The target is a type 1 glutamine amidotransferase from Streptomyces: MRVAFLVAPEGVEESELTGAWKAVTEAGGEAVLVSTWPGEVLSFRHLDKGERFVVDQVVGEVSAGMFDALVLPGGVANPDHLRTDEEAVDLVKDFVDQGRPVAAICHAPWLLIEAGAVRGRTLTSYPSLATDIRNAGGTWVDEPVRVDSSGPTTLITSRTPHDLPAFTEALVGVFTTAAAAGR

The starting design is a 69-residue minibinder: MSEREEVIRLIPQFERFLSRLRRKLAAAQAAARRNNTPEIRLKIAMIRRRMARARRAIAELKRWLRENQ

Modelled complex:
Amino acid sequence: MRVAFLVAPEGVEESELTGAWKAVTEAGGEAVLVSTWPGEVLSFRHLDKGERFVVDQVVGEVSAGMFDALVLPGGVANPDHLRTDEEAVDLVKDFVDQGRPVAAICHAPWLLIEAGAVRGRTLTSYPSLATDIRNAGGTWVDEPVRVDSSGPTTLITSRTPHDLPAFTEALVGVFTTAAAAGR
Amino acid sequence: MSEREEVIRLIPQFERFLSRLRRKLAAAQAAARRNNTPEIRLKIAMIRRRMARARRAIAELKRWLRENQ
């Protein structure tokens, strides 16, 4: 399975990127780092600068059909930047509309809101997004992970880095099934 | 990947990115000729700033290769 990780040039929560990345690669998948700018992504650990990660492809160079699934790691500055980038939002929308599963953690569901993907869906997120999700027509729940299959694609959502074990277990199961179905 | 191998990889990545920005700029300029709104003027300005940054990045990477032969 080939999995896109969509990340801004800075501000992604390091453990949410690396935890999901490790889970995908340990399951035998290929992880691809997609960003809005070439070069490197600077991750954060809470308020501190984390490691840098090499960008594999720029968002304008890829399409959803090149991948089996999408991971949206969180942080605050990361999804705050991505939700204002037209190409990033369009890519998320394309994954959803084409029925390719999307996993989003922490503040990353801001991108699902921008893409118009939350209406009628049940999601979790970083708790501060609960009002945003409800205003967008979704239902917010306080769960370690929520798998929602009520729309065009399966959405997997989680709240914080503490939920990474549940998040990664769920996304590997869903992504593996989706990749097998497309073969 | 060595630093040299990464720089060699990055130059064509930035060049493709700049080429894509040129096409976006041309499309935005064409739209502005039809209807020159504040929104399209802002879009053009943002594309130009990103192009300038990309040109500087390419120049710096190429300079690094010359200096590290």

The site centres on a target loop carrying Trp37 and Pro38, with Val58 nearby. Around this nonpolar patch lie the acidic Glu40, Asp56, Glu61, Asp85, Glu86 and Glu87. The binder faces it with two helices.

All structures and binding effects here come from computation, not experiment. Each mutant is built on and compared with the working design, the best so far.

## Mutant 1

Problem: What does A27E, adding an acid to the binder's first helix, do?

Solution: Predicted binding is about the same, and the edit is dropped. Neither alanine nor glutamate here makes lasting contact with the target.

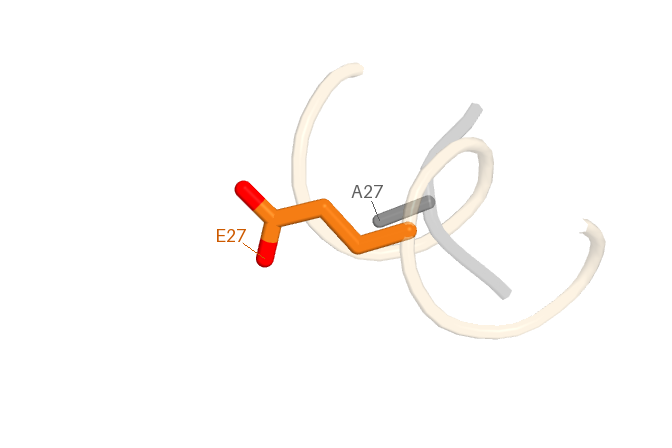
A27E, with the old side chain gray and the new orange; target residues, blue in other close-ups, are too distant to appear. Throughout, dashed lines are the polar contacts of just the one model drawn; the text follows the consensus of the predictions, so the two can differ.

## Mutant 2

Problem: How does F14Y+R53H, one edit in each helix, fare?

Solution: It is a poorer predicted binder. Tyr14 keeps the target's Pro38 but loses Trp37, while His53 rests against Trp37 as arginine did. The binder's Arg50 also loses its hydrogen bond to the target's Thr36 backbone. Either edit could be responsible.

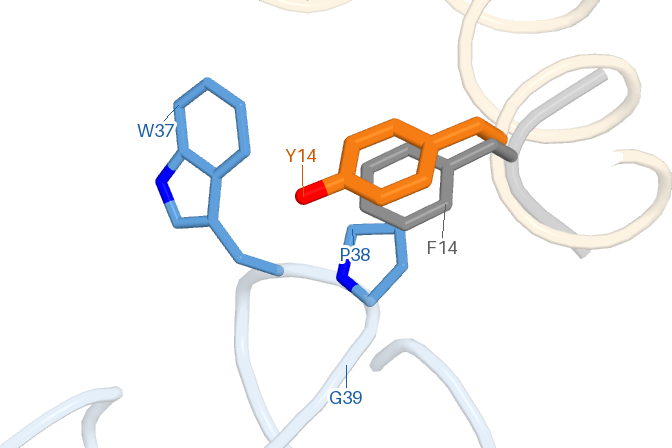
F14Y beside target Trp37, Pro38 and Gly39.

## Mutant 3

Problem: L10Q+F17W puts an amide and a larger ring on the first helix. What follows?

Solution: Binding is less likely, by the model. Position 10 still only grazes the target's Gly39, and Trp17 meets target Trp37 and Pro38 but misses Val58. Binder Phe14 loses Trp37, and binder Arg50 its backbone hydrogen bond. The bulkier ring may displace its neighbours, though the edits are not separated.

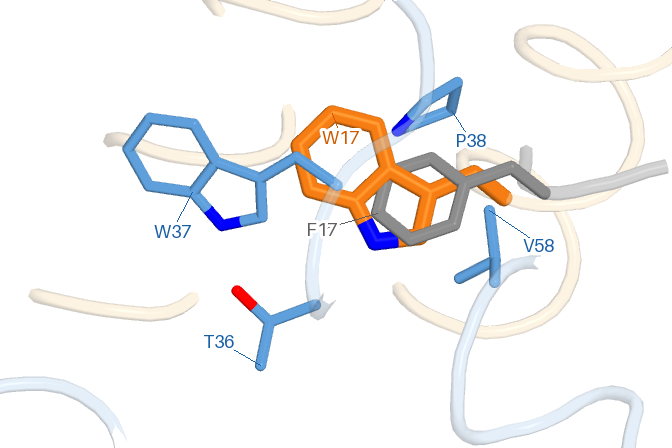
F17W with target Trp37, Pro38 and Val58.

## Mutant 4

Problem: What happens with R20K+K43L, which keeps one positive charge and removes another?

Solution: The mutant is a far poorer predicted binder, with no reliable placement on the target. Previously, binder Arg20 hydrogen-bonded to the target's Gly60 backbone and paired with its Glu87, while binder Lys43 paired with its Glu86. Leucine cannot form a salt bridge and lysine offers fewer hydrogen bonds, so both edits may contribute.

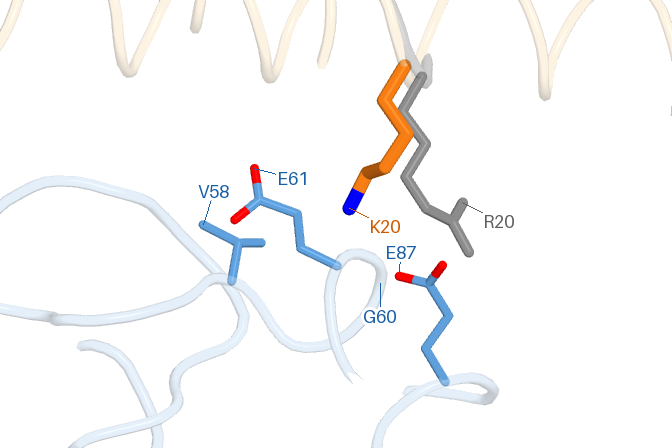
R20K near target Gly60, Glu61 and Glu87.

## Mutant 5

Problem: F17L trades a first-helix ring for a smaller, branched side chain. Does that matter?

Solution: The model makes it more likely to bind, and it becomes the working design. Leu17 keeps target Trp37 while giving up Pro38 and Val58. However, binder Leu10 now lies against Pro38, and the target's Glu61 gains packing from binder Arg16 and a salt bridge from binder Arg20. The smaller residue perhaps lets this version of the helix settle differently.

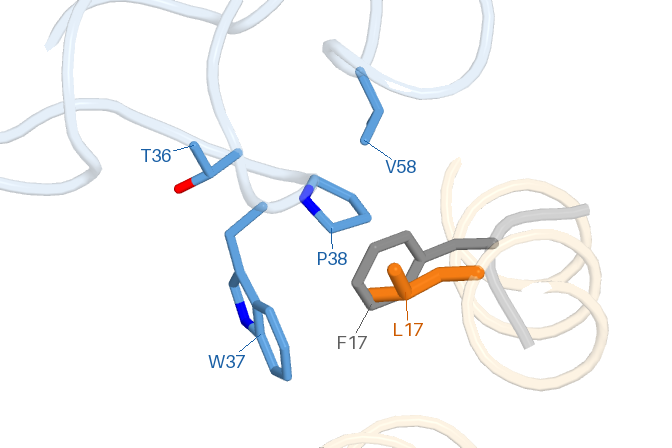
F17L facing target Trp37, Pro38 and Val58.

## Mutant 6

Problem: What comes of R20F, exchanging a first-helix charge for a ring?

Solution: This is a poorer predicted binder. Phe20 lies against target Gly60 and Glu87 but cannot reproduce arginine's salt bridges to Glu61 and Glu87. Binder Arg16 also stops packing against Glu61, and binder Arg50 loses target Trp37 and Asp85, so the cost may be spread across the interface.

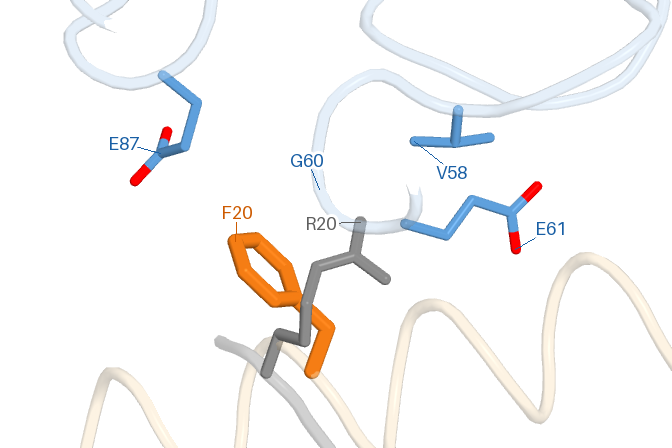
R20F beside target Gly60, Glu61 and Glu87.

## Mutant 7

Problem: E6K+L10A reverses a charge and shortens a side chain early in the first helix. What is the result?

Solution: It is a better predicted binder, and both edits are carried forward. Glu6 had no steady partner, whereas Lys6 forms a salt bridge with target Glu40. Ala10 only brushes the target's Pro38, where leucine packed, and binder Arg9 gains a salt bridge to target Asp56. Better charge matching is a plausible reason, though neither edit is tested alone.

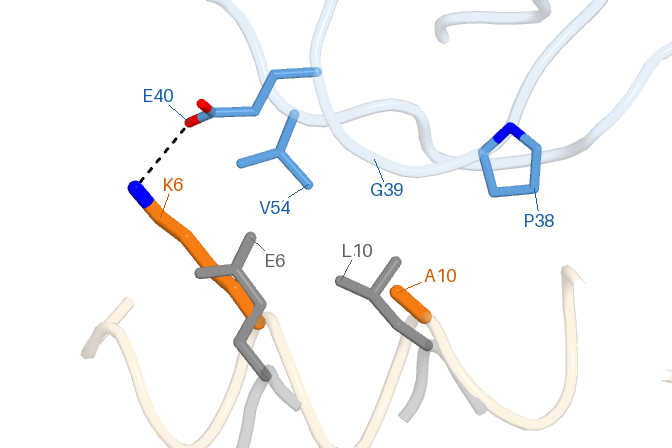
E6K+L10A with target Pro38, Gly39, Glu40 and Val54.

## Mutant 8

Problem: How much does F14Y, a single added hydroxyl, change by itself?

Solution: By the model, the mutant is far less likely to bind. Tyr14 still meets target Trp37 and Pro38, but binder Leu17 loses the Pro38 contact it has in the working design. That hardly explains so large a drop; burying a polar hydroxyl against a nonpolar patch may be costly.

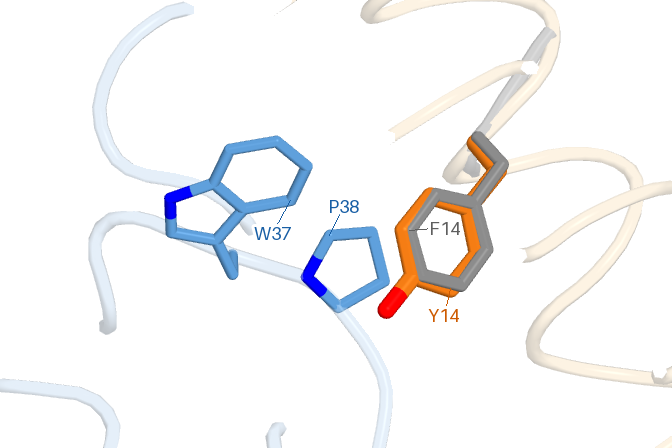
F14Y against target Trp37 and Pro38.

## Mutant 9

Problem: Where does R16H, in the first helix, leave the design?

Solution: It leaves a poorer predicted binder. Arg16 lay along the target's Glu61 and formed a salt bridge with it. Histidine, shorter and mostly neutral, scarcely reaches that acid, which suggests that length and charge matter here.

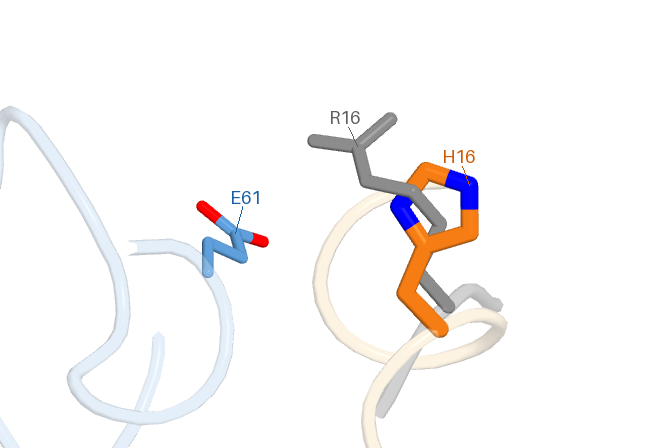
R16H next to target Glu61.

## Mutant 10

Problem: What does R20F do now that the binder carries Lys6 and Ala10?

Solution: The mutant is about as likely to bind, by the model, and Arg20 stays. Phe20 again gives up salt bridges to target Glu61 and Glu87, and binder Arg50 loses target Trp37 and Asp85. This time, binder Gln13 gains hydrogen bonds to the target backbone at Gly39 and Val55, which may compensate.

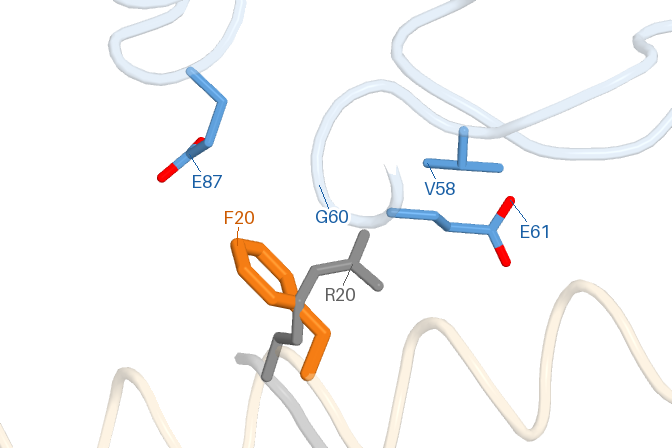
R20F among target Val58, Gly60, Glu61 and Glu87.

## Mutant 11

Problem: A10L+R20Y restores a leucine and introduces a tyrosine. How does the pair do?

Solution: Modelled binding becomes far less likely, and no dependable bound arrangement emerges. Ala10 had only skimmed target Pro38, while Arg20 bridged target Glu61 and Glu87. Tyrosine cannot make those bridges, but neither could the tolerated phenylalanine, so their loss alone is an incomplete explanation.

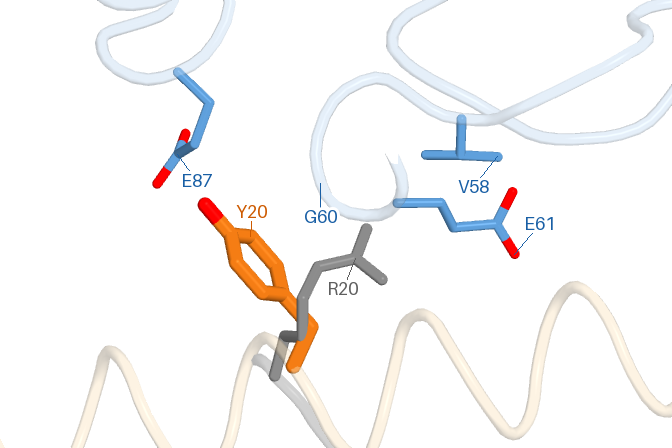
R20Y near target Gly60, Glu61 and Glu87.

## Mutant 12

Problem: What is the effect of shrinking two first-helix residues with K6S+L17G?

Solution: The result is a much poorer predicted binder whose position on the target is uncertain. Serine lacks the charge that paired with target Glu40, and glycine has no side chain to cover target Trp37 and Pro38. Glycine also tends to destabilize helices. Any of these could contribute.

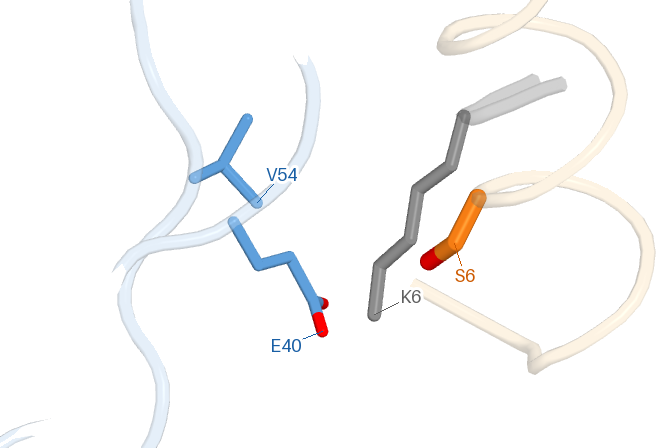
K6S with target Glu40 and Val54.

## Mutant 13

Problem: Does L42A, trimming a side chain in the second helix, make a difference?

Solution: It gives a better predicted binder and joins the working design. Neither residue steadily touches the target. Elsewhere, binder Gln13 gains hydrogen bonds to the backbone of target Gly39 and Val55, while binder Lys24 stops packing against target Glu87. The effect appears indirect, and the contacts do not reveal its route.

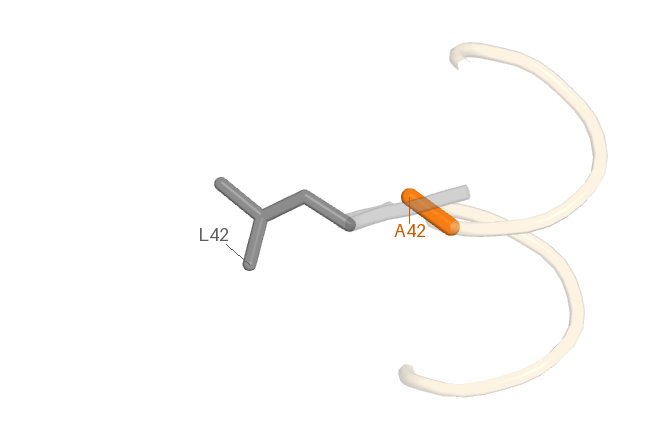
L42A, with no target residue near enough to draw.

## Mutant 14

Problem: How does the second helix take A54T?

Solution: The design is less likely to bind, by the model. Threonine, like alanine, only grazes target Trp37, but binder Arg50 loses its packing there and binder Lys6 loses target Val54. A beta-branched residue suits a helix less well and may shift the fit.

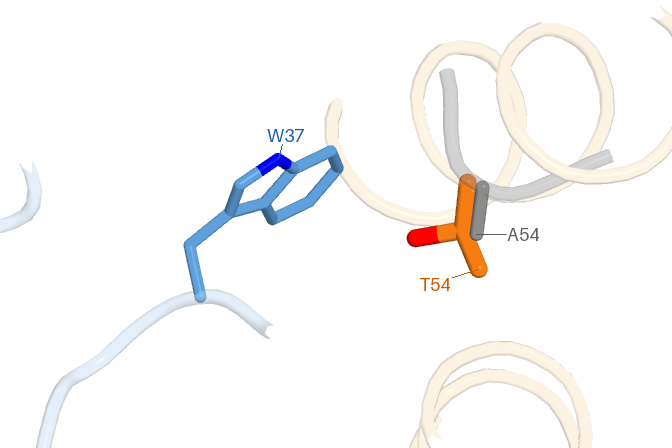
A54T beside target Trp37.

## Mutant 15

Problem: R9A+F14R removes one first-helix arginine and adds another. What happens?

Solution: It is a far poorer predicted binder, and the model cannot place it with confidence. Arg9 had engaged the target's Val54, Val55 backbone and Asp56, while Phe14 covered its Trp37 and Pro38. Lost polar links, a charge on the nonpolar patch, or both could explain this.

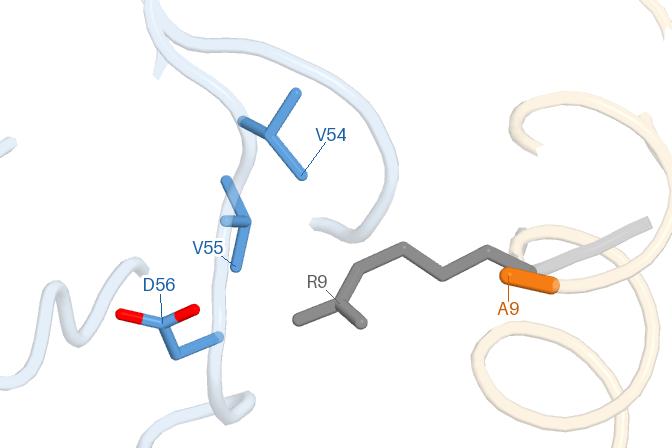
R9A, with the mutant laid onto the earlier design's pose, near target Val54, Val55 and Asp56.

## Mutant 16

Problem: What does the charge reversal R50D do in the second helix?

Solution: Predicted binding hardly changes, and Arg50 is retained. Asp50 still touches target Trp37 but loses the Thr36 backbone hydrogen bond and the Asp85 salt bridge. Binder Gln13 also loses its bond to target Gly39. These polar links seem dispensable in this setting.

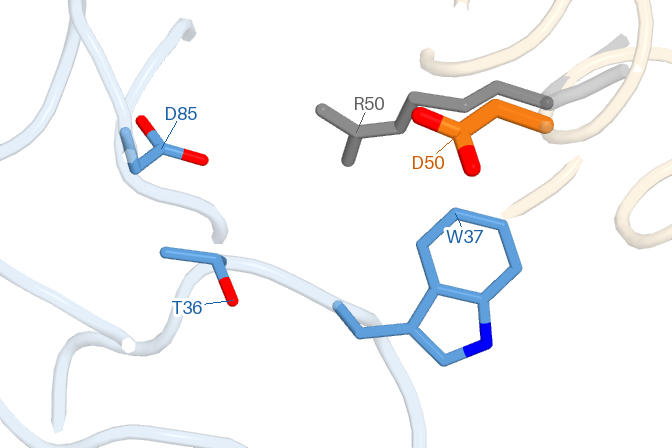
R50D with target Thr36, Trp37 and Asp85.

## Mutant 17

Problem: L17F restores the original phenylalanine. How does it compare?

Solution: The two are comparable predicted binders, so Leu17 stays. Both cover target Trp37 and Pro38, and the ring adds Val58, while binder Lys6 loses packing against target Glu40. Leucine's earlier advantage apparently depends on the surrounding sequence.

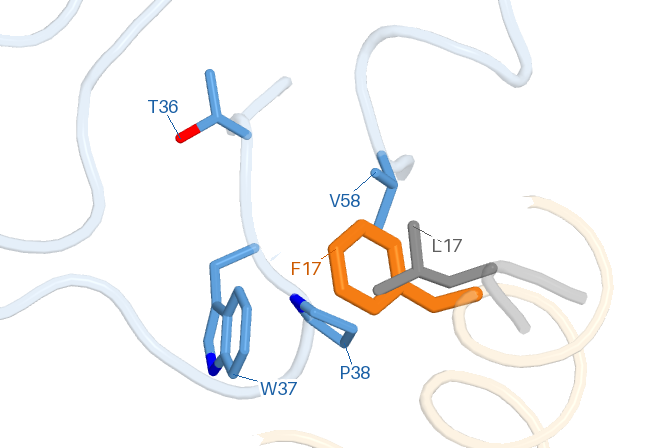
L17F facing target Trp37, Pro38 and Val58.

## The final design

The best design carries E6K+L10A+F17L+L42A. It is a far better predicted binder than the start, with a confidently modelled interface.

Its sequence is: MSEREKVIRAIPQFERLLSRLRRKLAAAQAAARRNNTPEIRAKIAMIRRRMARARRAIAELKRWLRENQ

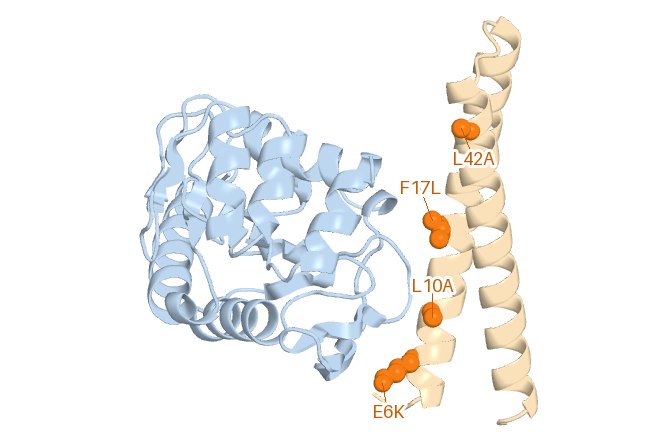
The final complex, with the target pale blue, the binder pale orange and side chains that differ from the start as orange spheres.

The predictions favor nonpolar cover for the target's Trp37 and Pro38: phenylalanine at binder position 14, and leucine or phenylalanine at 17. Around this core, they favor long, positive side chains facing the target's acids. Binder Lys6, Arg9, Arg16 and Arg20 pair with target Glu40, Asp56, Glu61 and Glu87 respectively, and binder Lys24 and Lys43 reach target Glu87 and Glu86. The binder's Gln13 adds hydrogen bonds to the target backbone, and alanine suits its positions 10, 42 and 54.

Not every salt bridge appears essential, since binder position 50 accepts aspartate and position 20 accepts phenylalanine in one background. The predictions argue most clearly against tyrosine at 14, and also against histidine at 16 and threonine at 54. Arginine at 14 and glycine or tryptophan at 17 deserve caution, although each is seen only alongside another edit.